Student: What is the target?

Tutor: A Rieske domain-containing protein from Thermodesulfobacteriales. The site is a patch of strands and adjoining loops, and the binder is a nanobody.

Student: The target sequence is: MKKNSRRDFLAVGAKLFLGGLAATGFYMAFHTFPRPPKKIFIKKEEIKNKDFYVAEDFFLVKKHKSWLALSRRCPHLGCRVNFDPRQGIFICPCHQSRFTKTGRYIAGPAKKDLDVLTIMPKEGGFIVELPG

The starting nanobody is: QVQLQESGGGLVQAGGSLRLSCAASGRTSSIYIMGWFRQAPGKEREFVAAIKLSRGSTYDADSVKGRFAISRDNAKNTVYLQMNSLKPEDTAVYYCAAVDPRNRNFLNQDELYWGQGTQVTVSS

Modelled complex:
């Protein structure tokens, strides 16, 4: 074979190797840096006279004197969990994991409870903290 | 089985500073968030500031934002409240509070661990 073809093959291999190292380094840096949490403010007025509130990424469930914030992220594969009012339970539409109204695992491939989110006091309402 | 001990209260003139400390003992692995509430005479206990022990994220009430800073020393199981630019309306008993990882709700005061309180008095 011609020397130019052998040199071109080695140059391509070196570029693919360097590209692979750069992609690996970027992937590791991207996954090692924690994202900052999101803080969602809930006004008192938005939940007045309610015992249940549905947000984009979480539920608020009234417990006796206070609120419980539950992630809508299914522990199985991260699908958005919905509330079924007829059964009074949460159901993941992807693989039908089921959770009680307080987020406790009942059945399905998730095999663990919905994540409980942090609630902090704030003037006029409270903050729900979501992972970033 | 968690005990919280506040210290650092006292009398200070308006514009002055104080640093409160709260040391946790007992089953400290059961603590997720530590923070401070305060109660002035005739008023309800109100939130002041809190810190998540794992990542050090902080929260503070609007009334103290920019003047008070909460910090932690996990090696000592202690949190601090640095209070600057004190005003007469900051006069209160300051209570340390903590919540365990299963609760994560600092809003419901009935489910928090409490210290005995330390008096802060700001004179005009």
């Amino acid at each position: 074979m011609k020397k130019n073809s052998r040199r071109d093959f080695l140059a391509v291999g070196a570029k693919l190797f360097l590209g692979g190292l750069a992609a690996t380094g970027f992937y590791m840096a991207f996954h090692t840096f924690p994202r900052p949490p999101k803080k969602i403010f809930i006004k008192k007025e938005e939940i007045k006279n309610k015992d249940f509130y549905v947000a984009e990424d979480f539920f608020l469930v009234k417990k006796h004197k206070s609120w419980l914030a539950l992630s809508r992220r299914c522990p199985h594969l991260g699908c958005r969990v919905n509330f079924d009012p007829r059964q009074g339970i949460f159901i993941c539409p992807c693989h039908q994991s089921r959770f009680t109204k307080t987020g406790r695992y009942i059945a399905g491939p998730a095999k663990k409870d919905l994540d409980v989110l942090t609630i902090m006091p704030k003037e006029g309402g409270f903050i729900v903290e979501l992972p970033g | 089985q968690v005990q919280l001990q506040e210290s650092g209260g006292g009398l200070v003139q308006a514009g002055g500073s104080l640093r409160l400390s709260c040391a946790a003992s007992g089953r400290t692995s059961s603590i997720y968030i530590m923070g401070w509430f305060r109660q002035a005479p005739g008023k309800e206990r109100e939130f002041v500031a809190a810190i998540k022990l794992s990542r050090g994220s902080t929260y503070d009430a609007d009334s103290v934002k920019g003047r008070f800073a909460i910090s932690r020393d996990n090696a000592k199981n202690t949190v601090y409240l640095q209070m600057n630019s004190l005003k007469p309306e900051d006069t209160a008993v300051y209570y340390c509070a903590a919540v365990d990882p299963r609760n994560r709700n600092f809003l419901n005061q009935d489910e928090l661990y409490w210290g005995q309180g330390t008096q802060v008095t700001v004179s005009s």

Tutor: Numbering is sequential along each chain. All structures and binding effects here are computed predictions, not measurements.

Student: Round one is R102S/N103S/N108D, in CDR3. R102 and N103 have no steady contacts, and N108 rests against target S66. What happens?

Tutor: The set is predicted to strengthen binding and becomes the running best. D108 and binder E111 gain hydrogen bonds to target S66, whose hydroxyl plausibly suits carboxylates. The new serines only graze the target, and no mutation can take sole credit.

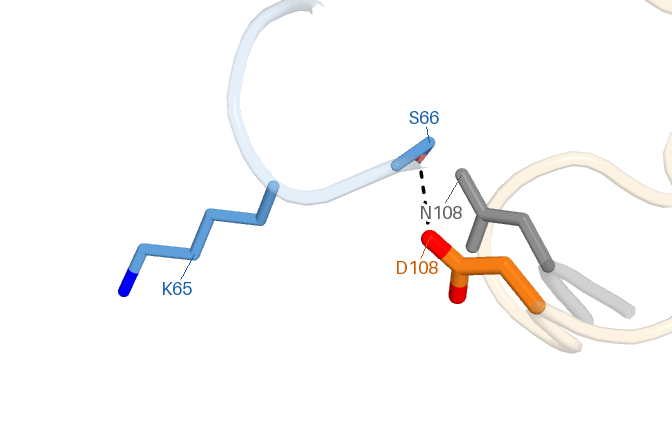
N108D near target K65 and S66, with the old side chain gray, the new orange and target residues blue. Here and below, any dashes link polar atoms that lie close in one sampled model; a bond that most other predictions lack is treated as absent in the text.

Student: Next is Y32T/I33F, in CDR1. Both original residues brush target T118, and I33 also brushes target M120.

Tutor: Predicted binding weakens greatly. F33 packs against both, but T32 makes no steady contact and binder R104 loses target V116. The bulkier ring may disturb neighboring contacts.

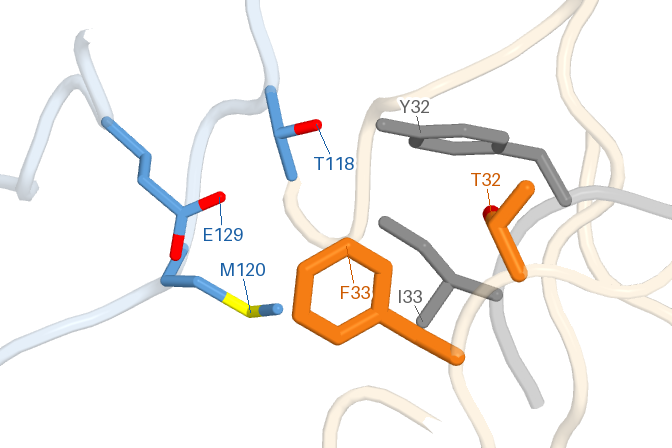
Y32T/I33F near target T118, M120 and E129.

Student: What about Y59Q/S102D/D108R? In CDR2, Y59 lies against target K39 and M120 and hydrogen-bonds to E129. S102 grazes target L68 and V116, and D108 bonds to target S66.

Tutor: These are predicted to weaken binding sharply. Q59 finds other hydrogen bonds but loses target E129. R108 drops the S66 bond and puts positive charge beside target K65. Either could be costly.

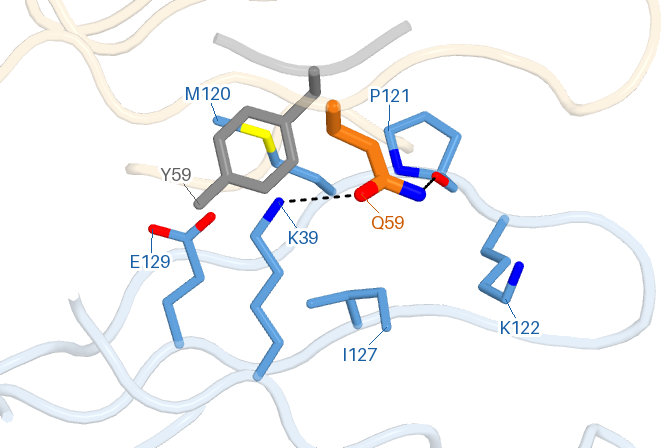
Y59Q among target K39, M120, P121 and E129.

Student: And Y59K/R104K/E111D? Besides Y59's contacts, R104 packs against target V116 and L117 and pairs backbones with I119, while E111 bonds to target S66.

Tutor: Binding is predicted to weaken greatly, with no reliable placement for the nanobody. Losing a ring and shortening two contacting side chains may be responsible, but that is uncertain.

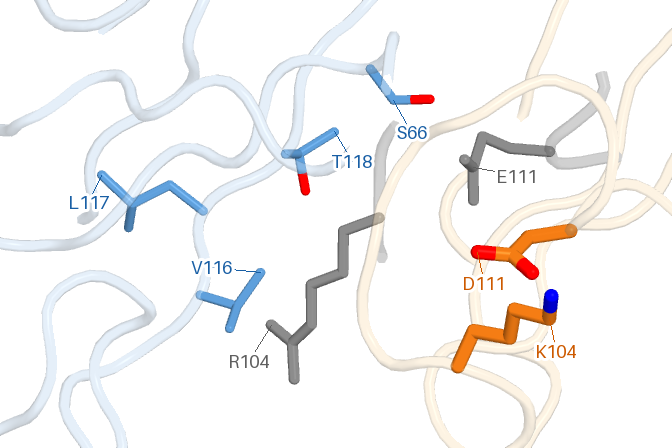
R104K/E111D overlaid on the earlier pose, near target S66, V116 and L117.

Student: F106V comes alone. This CDR3 phenylalanine pairs backbones with target I119 and covers M120.

Tutor: That alone is predicted to weaken binding severely, leaving no trustworthy pose. Valine could still offer backbone hydrogen bonds, so phenylalanine's particular size and shape probably matter.

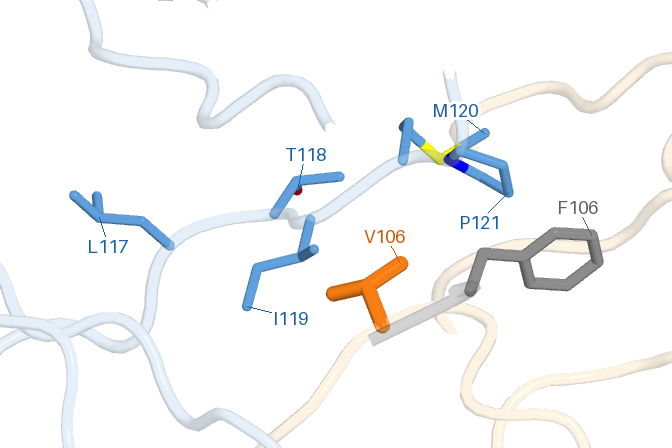
F106V overlaid on the earlier pose, near target I119, M120 and P121.

Student: Then T58S/S102F/S103A? T58, in CDR2, skims target K39, and both serines lightly touch target L68 and V116.

Tutor: Modeled binding weakens. S58 gains a backbone hydrogen bond to target K39, but F102 and A103 merely graze V116. Binder E111 trades its S66 bond for a salt bridge to target K63, and R104 leaves target L117. Those losses may outweigh the gains.

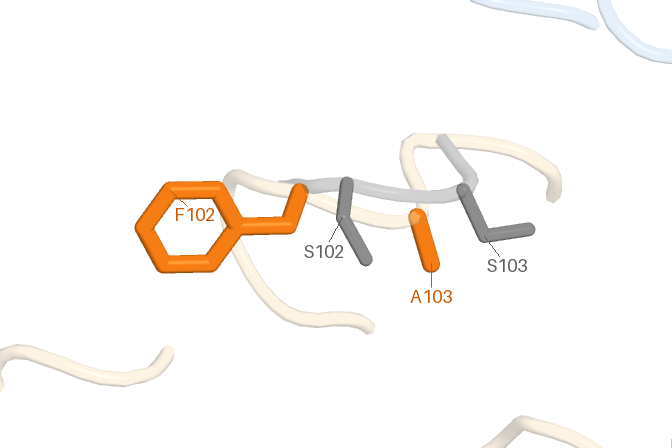
S102F/S103A, with no target residue close enough to draw.

Student: How about P101M/S103V/F106Y? P101 and S103 skim target V116, and F106 sits on target M120.

Tutor: The prediction is much weaker binding, without a dependable pose. Replacing proline could loosen CDR3, and tyrosine's hydroxyl may fit poorly, but these effects cannot be separated.

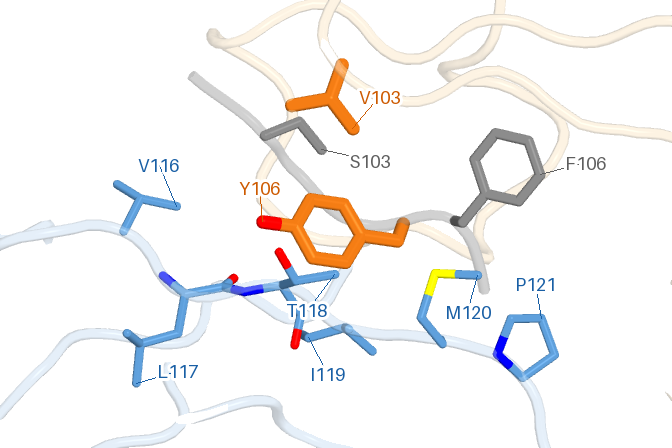
S103V/F106Y overlaid on the earlier pose, beside target V116 through P121.

Student: Next is K52R/S102Y. K52, in CDR2, forms a salt bridge with target E129, while S102 has only glancing contacts.

Tutor: The pair is predicted to weaken binding. R52 keeps the bridge and Y102 just brushes target V116, so the contacts don't explain the decline.

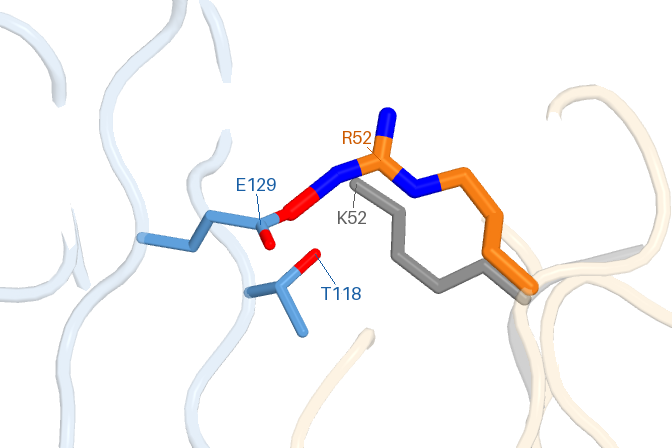
K52R near target T118 and E129.

Student: What does L107I do? This CDR3 leucine nestles against target I119, P121 and F126.

Tutor: It is predicted to weaken binding. I107 keeps those partners and adds target M120, but binder N105 loses its packing on target I119. Branching nearer the backbone may strain the loop.

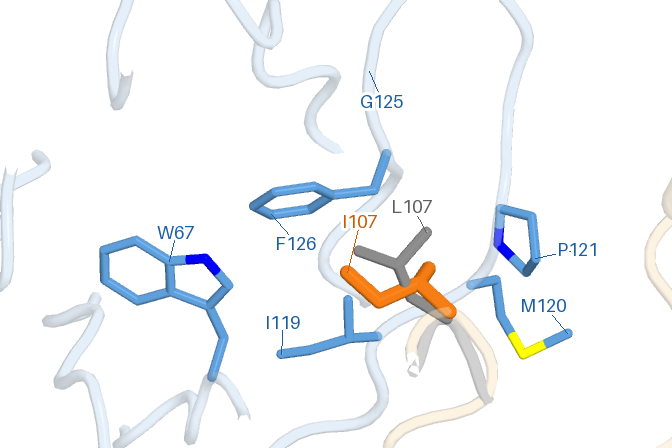
L107I among target I119, M120, P121 and F126.

Student: And Y32F/A50D/F106Q? Y32 grazes target T118, A50 in CDR2 grazes target M120, and F106 packs against that methionine.

Tutor: Expected binding weakens drastically, and no credible pose emerges. Charged and polar groups probably suit the greasy methionine poorly, though the new contacts are unknown.

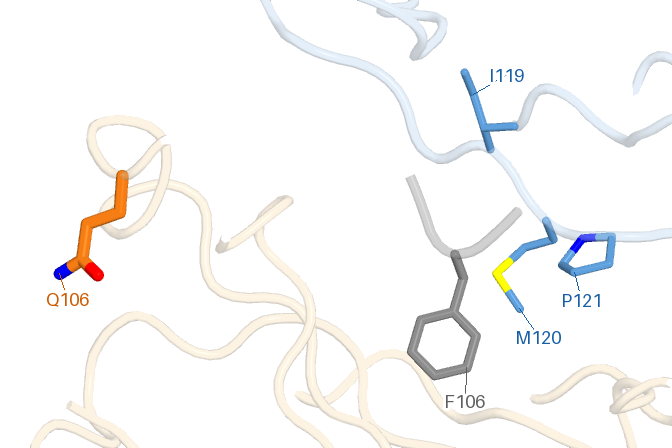
F106Q overlaid on the earlier pose, near target I119, M120 and P121.

Student: Now K52I, replacing the lysine that bridges to target E129.

Tutor: This is predicted to strengthen binding and joins the running best. The bridge goes, but I52 and binder I33 pack against target M120, and binder Y32 gains a hydrogen bond to target T118. Nonpolar packing here seems worth more than the charge pair.

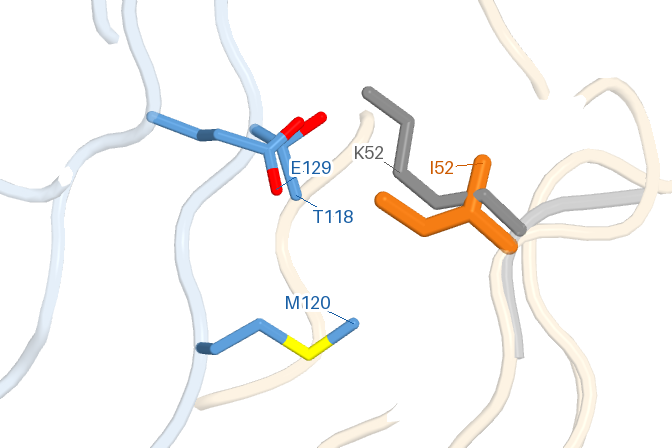
K52I near target T118, M120 and E129.

Student: What about S57V/S103N/F106Y? S57, in CDR2, skims target E129, S103 skims target V116 and its neighbors, and F106 covers target M120.

Tutor: Together they are predicted to weaken binding greatly. Y106 keeps the backbone pairing and packing, but the nanobody shifts, and its I33, A50 and I52 lose their packing on M120. Breaking that cluster is a likely cause.

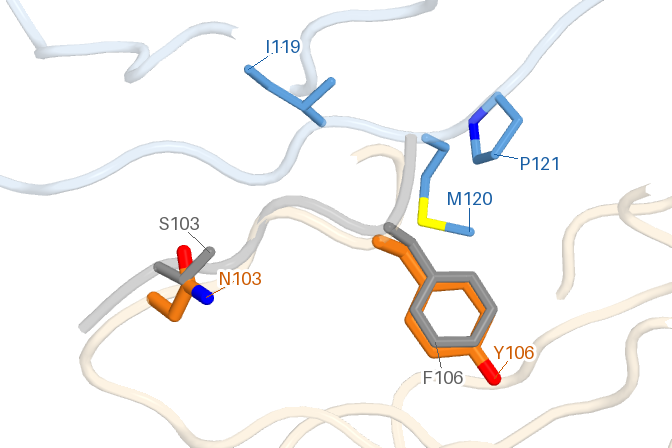
S103N/F106Y near target I119, M120 and P121.

Student: Next, L107Y/Q109E. L107 packs against target I119, P121 and F126, while Q109 has no steady partner.

Tutor: Predicted binding strengthens, so both enter the running best. Y107 keeps those contacts and reaches target G125, perhaps because its flat ring covers more surface. E109 has no steady partner either, though its charge could contribute.

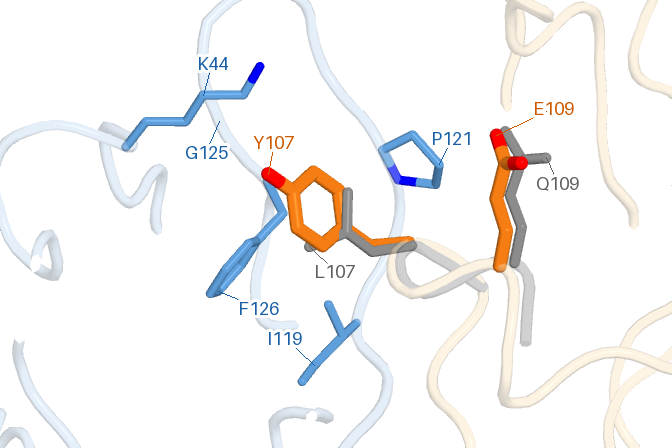
L107Y/Q109E near target K44, P121, G125 and F126.

Student: And I33A, where I33 now leans on target M120?

Tutor: Binding is predicted to stay about the same, so the running best keeps I33. A33 only brushes M120, and binder I52 loses its packing there. Other residues around the methionine may suffice.

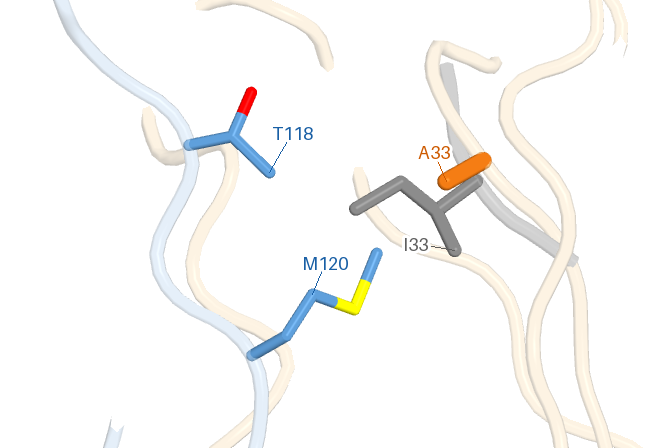
I33A near target T118 and M120.

Student: What of R55H/R104V? R55, in CDR2, forms a salt bridge with target E129. R104 lies along target V116 and L117 and pairs backbones with I119.

Tutor: They are predicted to weaken binding markedly. H55 hydrogen-bonds to E129 instead of bridging. V104 keeps the backbone pairing but packs on target T118 instead, and binder N105, Y107 and D108 each lose a contact. The arginines' reach may be what is missing.

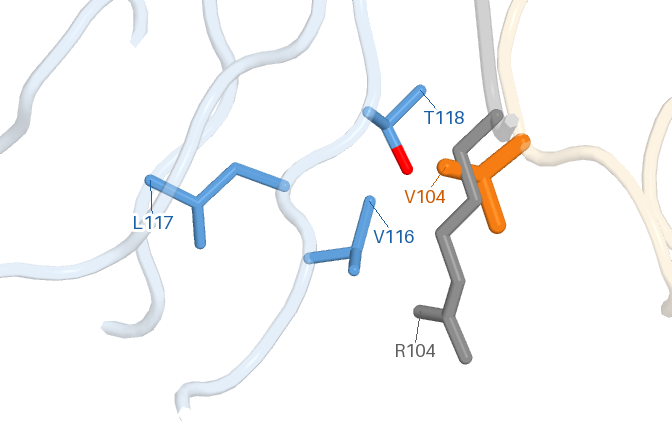
R104V near target V116, L117 and T118.

Student: Which design is best overall?

Tutor: The one carrying K52I/R102S/N103S/L107Y/N108D/Q109E. It has a confidently modeled interface and is predicted to bind far more strongly than the start.

Its sequence is: QVQLQESGGGLVQAGGSLRLSCAASGRTSSIYIMGWFRQAPGKEREFVAAIILSRGSTYDADSVKGRFAISRDNAKNTVYLQMNSLKPEDTAVYYCAAVDPSSRNFYDEDELYWGQGTQVTVSS

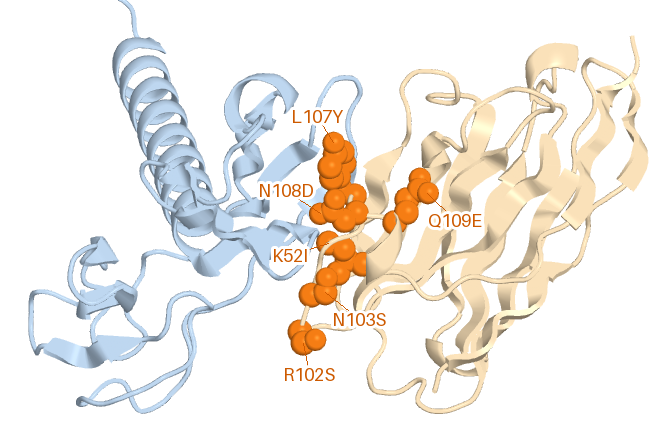
The final complex, with the target pale blue, the binder pale orange and mutated side chains as orange spheres.

Student: So what does this target want?

Tutor: The predictions favor pairing the backbones of binder R104 and F106 with target I119, and surrounding target M120 with nonpolar side chains: phenylalanine at 106, isoleucine at 52 and the ring of Y59. Position 33 tolerates alanine. They also favor tyrosine at 107 over target P121 and F126, acidic residues at 108 and 111 near target S66, and R55 and Y59 facing target E129.

Avoid valine at 106 and isoleucine at 107, each predicted to weaken binding on its own. Other replacements of F106, changes to Y59 or R104, and rings at 33 or 102 also look unfavorable, though they appear only alongside other mutations.